User: My target is a DUF2007 domain-containing protein from Schleiferiaceae, possibly just one domain of it.

Target sequence: MEVKDIENQWIHLASVGSHSEALVICSKLESAGIKTYIKDQHVSTLLGPGVSGFNIDIYVMLQDYEKALDIYYDEVR

Starting nanobody: EVQLVESGGGLVQAGESLRLSCAASGSISHINIMGWYRQPPGKQREGVAAINRFDNAVYAESVKGRFAISKANAKNTVYLQMNSLRPEDTAVYYCKVNINLDAYWGQGTQVTVSS

In silico complex, binder last:
């Protein structure tokens, strides 16, 4: 059974500079019942070794986006 | 009091294009997500595309590569460019705008694609 609705598709929530920042945000989202997905962007070739931590992208499902955005802004403000 | 004004629907031949517009007006503070949904004849309403305030978009698999969502933030307006239209795209298309945690829906615009 294919997922039939855009509501279950991943949409970009935020980009953060470190894996530990991403884990804190995702832990807070998960505790609120929001599934998360982290994508580590490998841009180190163009920017040098160890730069991949600047492009850690956090995704949530579209159905959770508004709630996730509110939680995200509370965390990073 | 948020008002949504949809336009751009109509009758077209398969393979042609249409562009839908939805302008939001009224007491609007922030729009975090805007989207298009459709209800085909005799079927449940289904999501077509959505775009967040940072221009990240998602699409239903059935429309990927044919439809493009975009927006004009200064006008609180969302667009749906529909290319390579098929009879299966026939539906009433609704815009949805989320302002904070509240969702607002347009009245719908009919799109009919004949073969």
């Amino acid at each position: 059974m294919e997922v039939k609705d855009i509501e279950n598709q991943w949409i970009h929530l935020a980009s953060v500079g470190s894996h530990s920042e991403a884990l804190v945000i995702c832990s807070k989202l998960e505790s609120a019942g929001i599934k998360t997905y982290i994508k580590d962007q490998h841009v180190s070739t163009l920017l040098g070794p160890g730069v991949s931590g600047f492009n850690i992208d956090i995704y949530v499902m579209l159905q959770d986006y508004e709630k996730a955005l509110d939680i995200y802004y509370d965390e990073v403000r | 009091e948020v008002q949504l004004v949809e336009s751009g629907g109509g009758l077209v031949q398969a393979g042609e294009s249409l562009r839908l517009s939805c302008a939001a007006s009224g007491s609007i503070s922030h729009i975090n997500i805007m989207g298009w949904y459709r209800q085909p004849p005799g079927k449940q309403r289904e999501g077509v595309a959505a775009i967040n305030r940072f221009d990240n978009a998602v699409y239903a698999e059935s429309v990927k590569g044919r439809f493009a969502i975009s927006k004009a933030n200064a006008k609180n307006t969302v667009y749906l460019q529909m290319n390579s239209l098929r009879p299966e795209d026939t539906a009433v298309y609704y815009c949805k705008v989320n302002i904070n945690l509240d969702a607002y829906w347009g009245q719908g615009t009919q799109v009919t694609v004949s073969s």

Where is the site?

Reply: It spans the target's helical residues Asp5 to Glu7, loop residue Gln9, the strand from Trp10 to Ala14, and a helix face from Leu62 to Tyr73. Numbering runs sequentially along each chain, with no antibody scheme. Every structure and outcome here is a model's prediction, not a laboratory measurement.

User: Call the best design so far the parent. What happens with p.Asn52His and p.Phe54Gly in its CDR2?

Reply: A predicted loss. Binder Asn52 rests against target Ile11 and Tyr65, hydrogen-bonding to Tyr65 and the His12 backbone, while Phe54 only grazes the helix. The variant cannot be placed reliably, so its contacts offer no explanation.

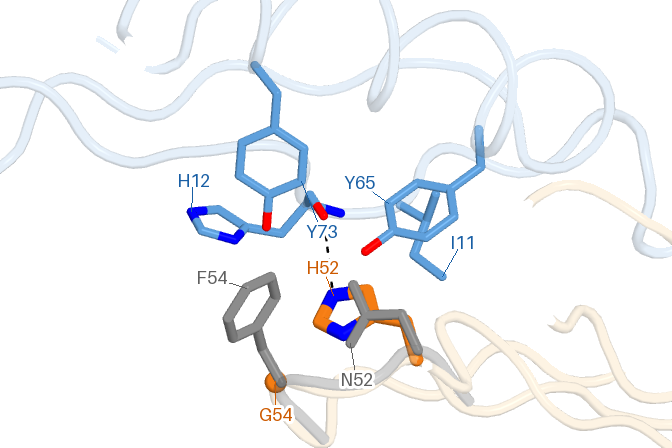
The swaps p.Asn52His and p.Phe54Gly, with old side chains gray, new ones orange, and target Ile11, His12, Tyr65 and Tyr73 blue. These views use one predicted model apiece and draw its polar contacts as dashes; some don't hold up in repeat predictions, and the text doesn't count them.

User: And p.Ile33Val in CDR1?

Reply: It is predicted to be neutral, so the parent stays. The shorter valine keeps target Tyr65 but loses Leu62, suggesting that this Leu62 contact matters little.

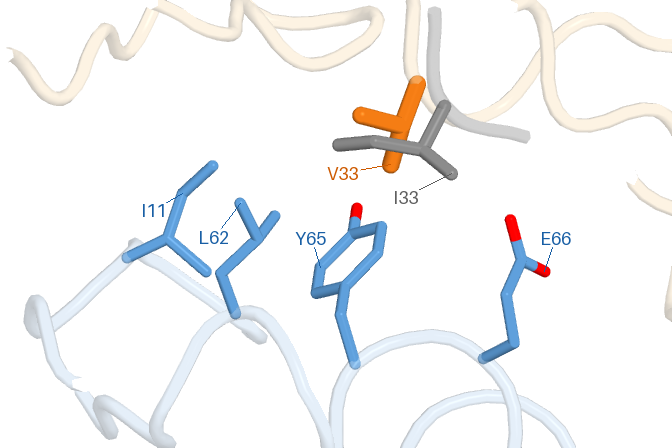
The swap p.Ile33Val beside target Leu62 and Tyr65.

User: What about p.Asn56Ser in CDR2 with p.Leu101Gly in CDR3?

Reply: This step is a predicted gain, and both swaps enter the parent. Ser56 still lies against target His12, but its hydrogen bond now goes to the backbone. Gly101 gives up most of leucine's contact with target Glu66, while binder Asn98 gains a hydrogen bond there. Smaller residues may let polar groups settle better, though neither swap can be credited alone.

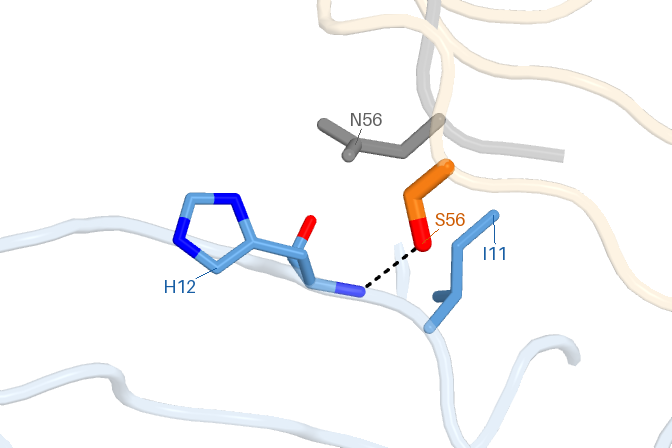
The swap p.Asn56Ser with target Ile11 and His12.

User: How do p.Ile33Phe and p.Gly101Ile fare?

Reply: The variant is much less likely to bind, by the model. Phe33 adds target Ile11, and Ile101 reaches target Leu69, Asp70 and Tyr73. However, binder Asn32 trades target Glu66 for Tyr65 and Tyr73, and framework Tyr37 loses its hydrogen bond to target Glu7. The added bulk may displace useful polar contacts.

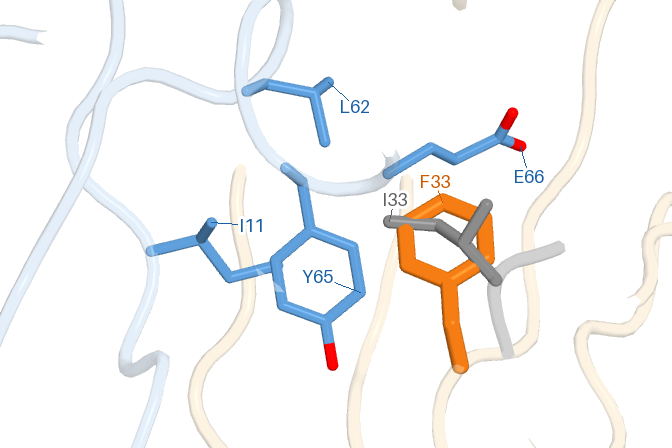
The swap p.Ile33Phe among target Ile11, Leu62, Tyr65 and Glu66.

User: And p.Asn52His with p.Phe54Leu?

Reply: A large predicted loss, with no dependable placement on the target. Histidine's ring may be unable to reproduce the hydrogen bonds of binder Asn52, but this step doesn't separate the swaps.

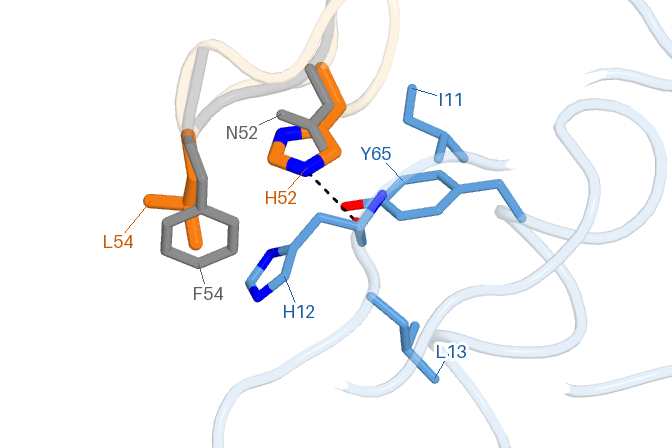
The swaps p.Asn52His and p.Phe54Leu near target Ile11, His12, Leu13 and Tyr65.

User: What of p.Ile33Met with p.Gly101Asn?

Reply: The pair is predicted to be deleterious. Met33 adds target Ile11, while Asn101 meets target Glu66 and hydrogen-bonds to Asp70. Binder Asn32 again loses Glu66, which may outweigh those additions.

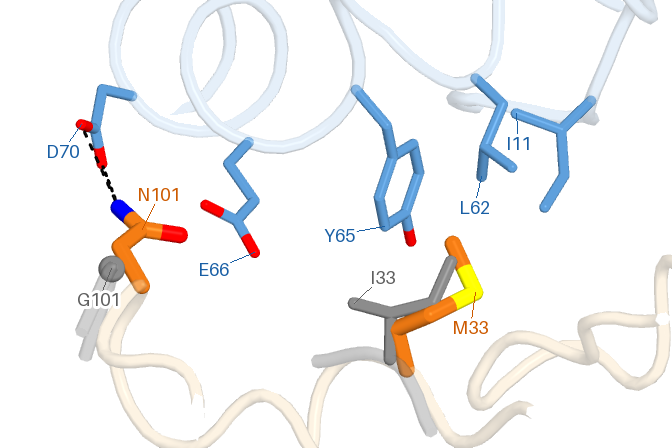
The swaps p.Ile33Met and p.Gly101Asn with target Ile11, Glu66 and Asp70.

User: And p.Ser56Met with p.Tyr59Trp, both in CDR2?

Reply: Binding becomes less likely, by the model. Trp59 preserves the bond from its backbone to target Gln9, but Met56, lacking a hydroxyl, leaves target His12 for Ile11 and Tyr65. The nanobody shifts, and CDR1 gains other contacts while losing packing against target Tyr65, Glu66 and Leu69.

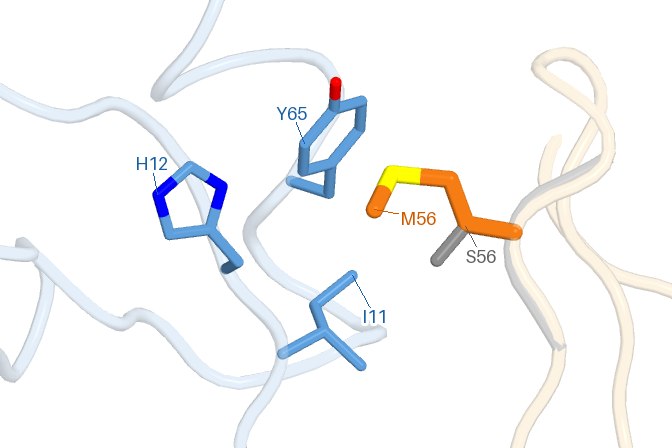
The swap p.Ser56Met near target Ile11, His12 and Tyr65, with the old binder overlaid on the new pose.

User: What does p.Asn52His do alongside p.Gly101Ile?

Reply: Together they are predicted to be strongly deleterious. No trustworthy pose emerges to compare with the parent's Asn52 bonds. Both swaps have appeared in earlier losses, so either could contribute.

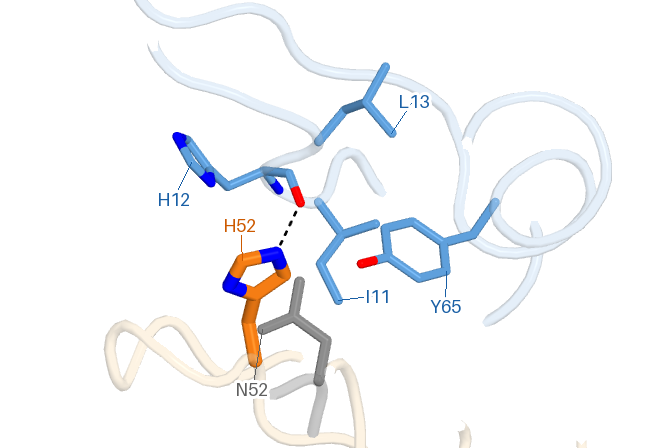
The swap p.Asn52His beside target Ile11, His12 and Tyr65.

User: How about p.Asn52Gln with p.Phe54Glu?

Reply: This gives a predicted loss. Gln52 keeps the bond to the target's His12 backbone but loses Tyr65, and Glu54 also bonds to His12. The pose moves: binder Lys96 forms a salt bridge with target Glu66, which Asn32 releases. Glutamine's extra carbon may leave its amide poorly placed to link strand and helix.

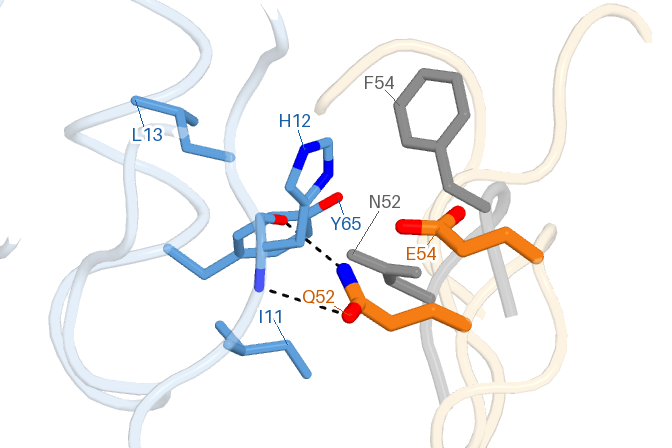
The swaps p.Asn52Gln and p.Phe54Glu with target Ile11, His12 and Tyr65.

User: And p.Asn52Arg alone?

Reply: A large predicted loss, this time attributable to position 52. The model finds no reliable arrangement, plausibly because a long, charged side chain cannot fit where the small amide links target His12 and Tyr65.

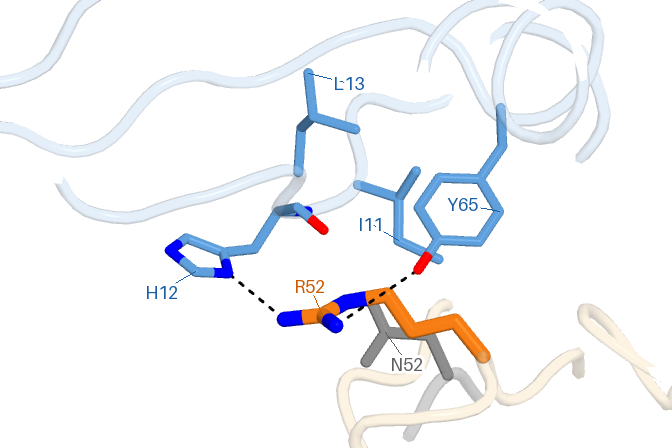
The swap p.Asn52Arg near target Ile11, His12 and Tyr65.

User: And p.Phe54Leu alone?

Reply: It is predicted to be beneficial and joins the parent. Phenylalanine only brushes target His12, Leu13 and Tyr65, whereas leucine settles against His12, perhaps because its smaller, branched shape fits the strand better. Binder Ile33 loses target Leu62. The result points to histidine as the problem in the earlier pairing with this swap.

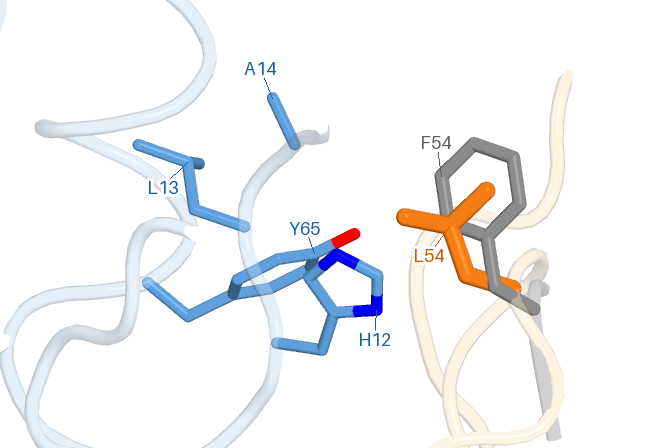
The swap p.Phe54Leu beside target His12, Leu13, Ala14 and Tyr65.

User: What about p.Asn52Phe with its CDR2 neighbor p.Arg53Leu?

Reply: By the model, that design is far less likely to bind. Phe52 contacts target Ile11, Leu62 and Tyr65 without asparagine's hydrogen bonds. Leu53 exchanges arginine's bond to target Tyr73 for contacts with Tyr65 and Leu69, and binder Leu54 and Ser56 both lose His12. Hydrophobic contact seems a poor substitute for this polar network.

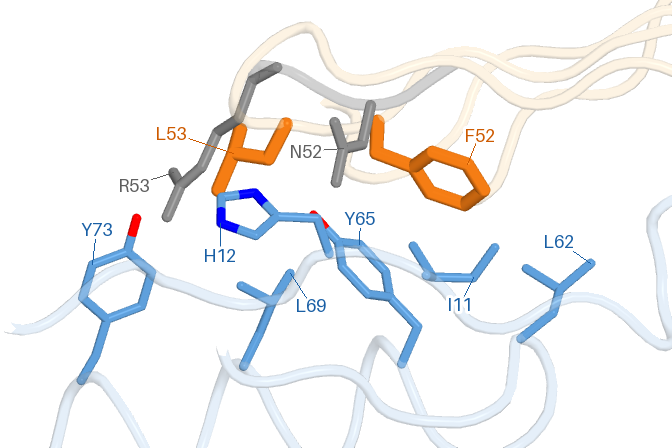
The swaps p.Asn52Phe and p.Arg53Leu among target Ile11, His12, Tyr65, Leu69 and Tyr73.

User: And p.Leu54Tyr with p.Ser56Thr?

Reply: The predicted loss is large. Tyr54 leaves target His12 and merely skims Leu13 and Tyr73. Thr56 touches target Ile11 and His12 but lacks serine's bond to the backbone. Both residues are bulkier and may crowd the strand.

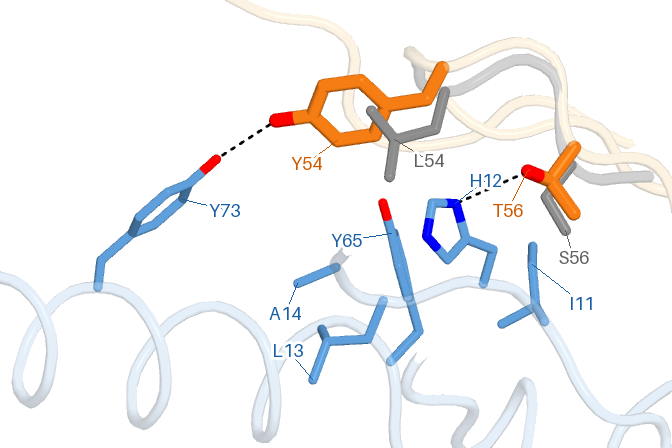
The swaps p.Leu54Tyr and p.Ser56Thr with target Ile11, His12, Leu13 and Tyr73.

User: What does p.Ile33Val do in the current parent?

Reply: There is no appreciable predicted change, and isoleucine stays. Either residue lies against target Tyr65, so the extra methyl group appears dispensable.

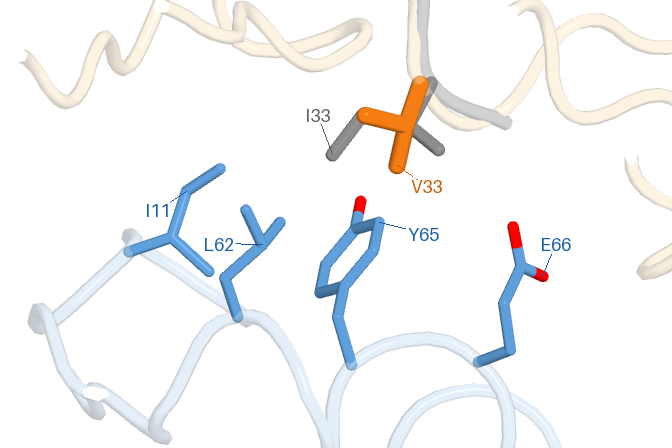
The swap p.Ile33Val near target Tyr65 and Glu66.

User: And p.Ile33Glu?

Reply: That swap is predicted to be deleterious. Glu33 still meets target Tyr65 but puts a negative charge near Glu66, probably causing repulsion. The backbone of binder Tyr59 also loses its bond to target Gln9.

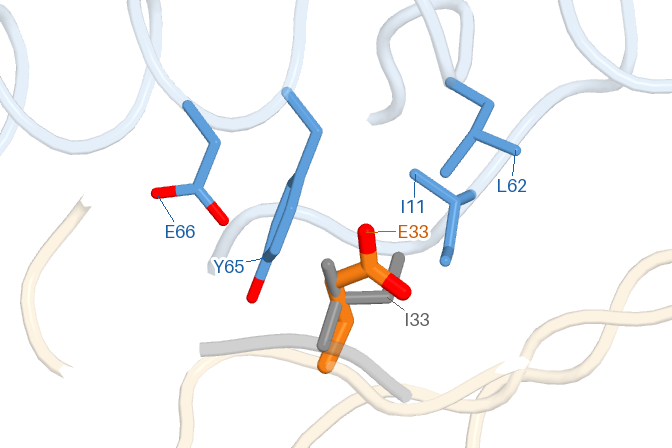
The swap p.Ile33Glu beside target Tyr65 and Glu66.

User: How about p.Arg53Leu with p.Val58Met in CDR2?

Reply: They bring a large predicted loss. Met58 extends beyond target Gln9 to Ile6, Ile11 and Leu62, while Leu53 loses the bond to target Tyr73 and scarcely reaches Tyr65. The missing bond or methionine's bulk could be responsible.

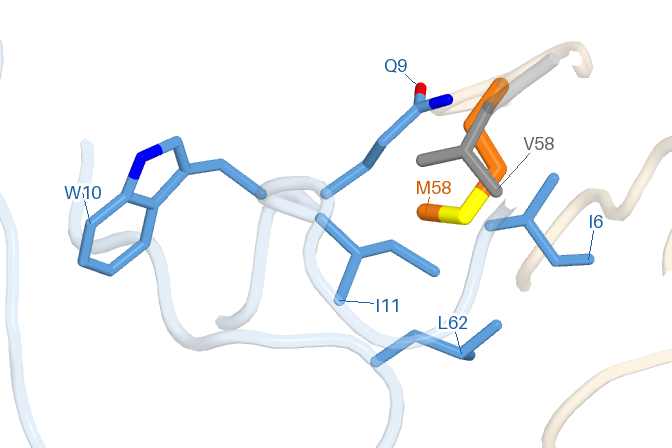
The swap p.Val58Met among target Ile6, Gln9, Ile11 and Leu62.

User: And p.Asn32His in CDR1 with p.Ala57Thr in CDR2?

Reply: The model makes this design more likely to bind, and both swaps are kept. His32 retains asparagine's contacts with target Glu66 and Leu69, and its backbone adds a hydrogen bond to target Tyr65. Position 57 has no consistent target contact before or after, though an indirect contribution remains possible.

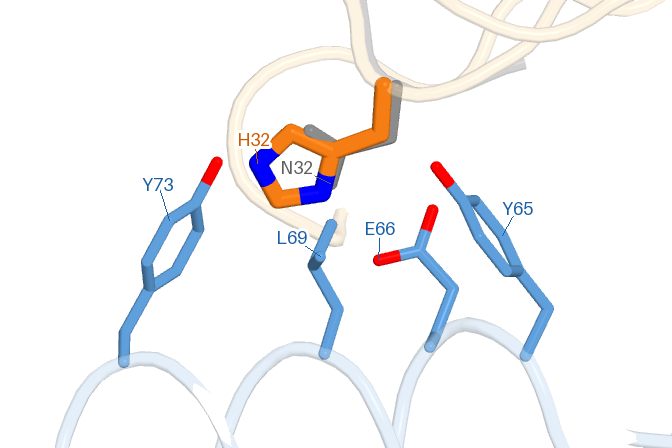
The swap p.Asn32His with target Tyr65, Glu66, Leu69 and Tyr73.

User: Which design comes out best?

Reply: The one carrying p.Asn32His, p.Phe54Leu, p.Asn56Ser, p.Ala57Thr and p.Leu101Gly. It shows a large predicted gain over the start, with a confidently modelled interface.

Final sequence: EVQLVESGGGLVQAGESLRLSCAASGSISHIHIMGWYRQPPGKQREGVAAINRLDSTVYAESVKGRFAISKANAKNTVYLQMNSLRPEDTAVYYCKVNINGDAYWGQGTQVTVSS

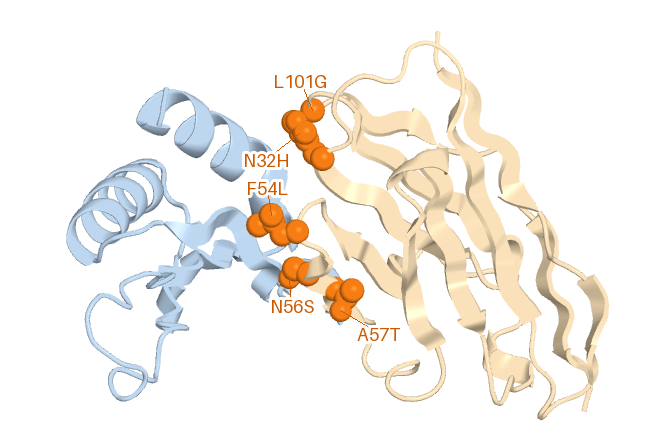
The final complex, with the target pale blue, the binder pale orange, and side chains that differ from the start as orange spheres.

User: What does this target want from a binder?

Reply: The predictions favor a compact CDR2 linking the target's strand and helix. Binder Asn52 is central, bonding to target Tyr65 and the His12 backbone. Around it, they favor a small hydroxyl at 56 and leucine at 54 against His12, with arginine at 53 reaching target Tyr73.

Along the helix, binder His32 and Asn98 hydrogen-bond to target Glu66, and isoleucine or valine at 33 covers Tyr65. Binder Tyr37, Val58 and the Tyr59 backbone hold the patch around target Ile6 and Gln9.

The predictions argue against replacing Asn52 or putting a negative charge at 33. Extra bulk at 33, 56, 58 or 101 also looks unfavorable, though that evidence comes only from paired swaps. Above all, they favor preserving the hydrogen bonds to the strand and helix over adding hydrophobic contact.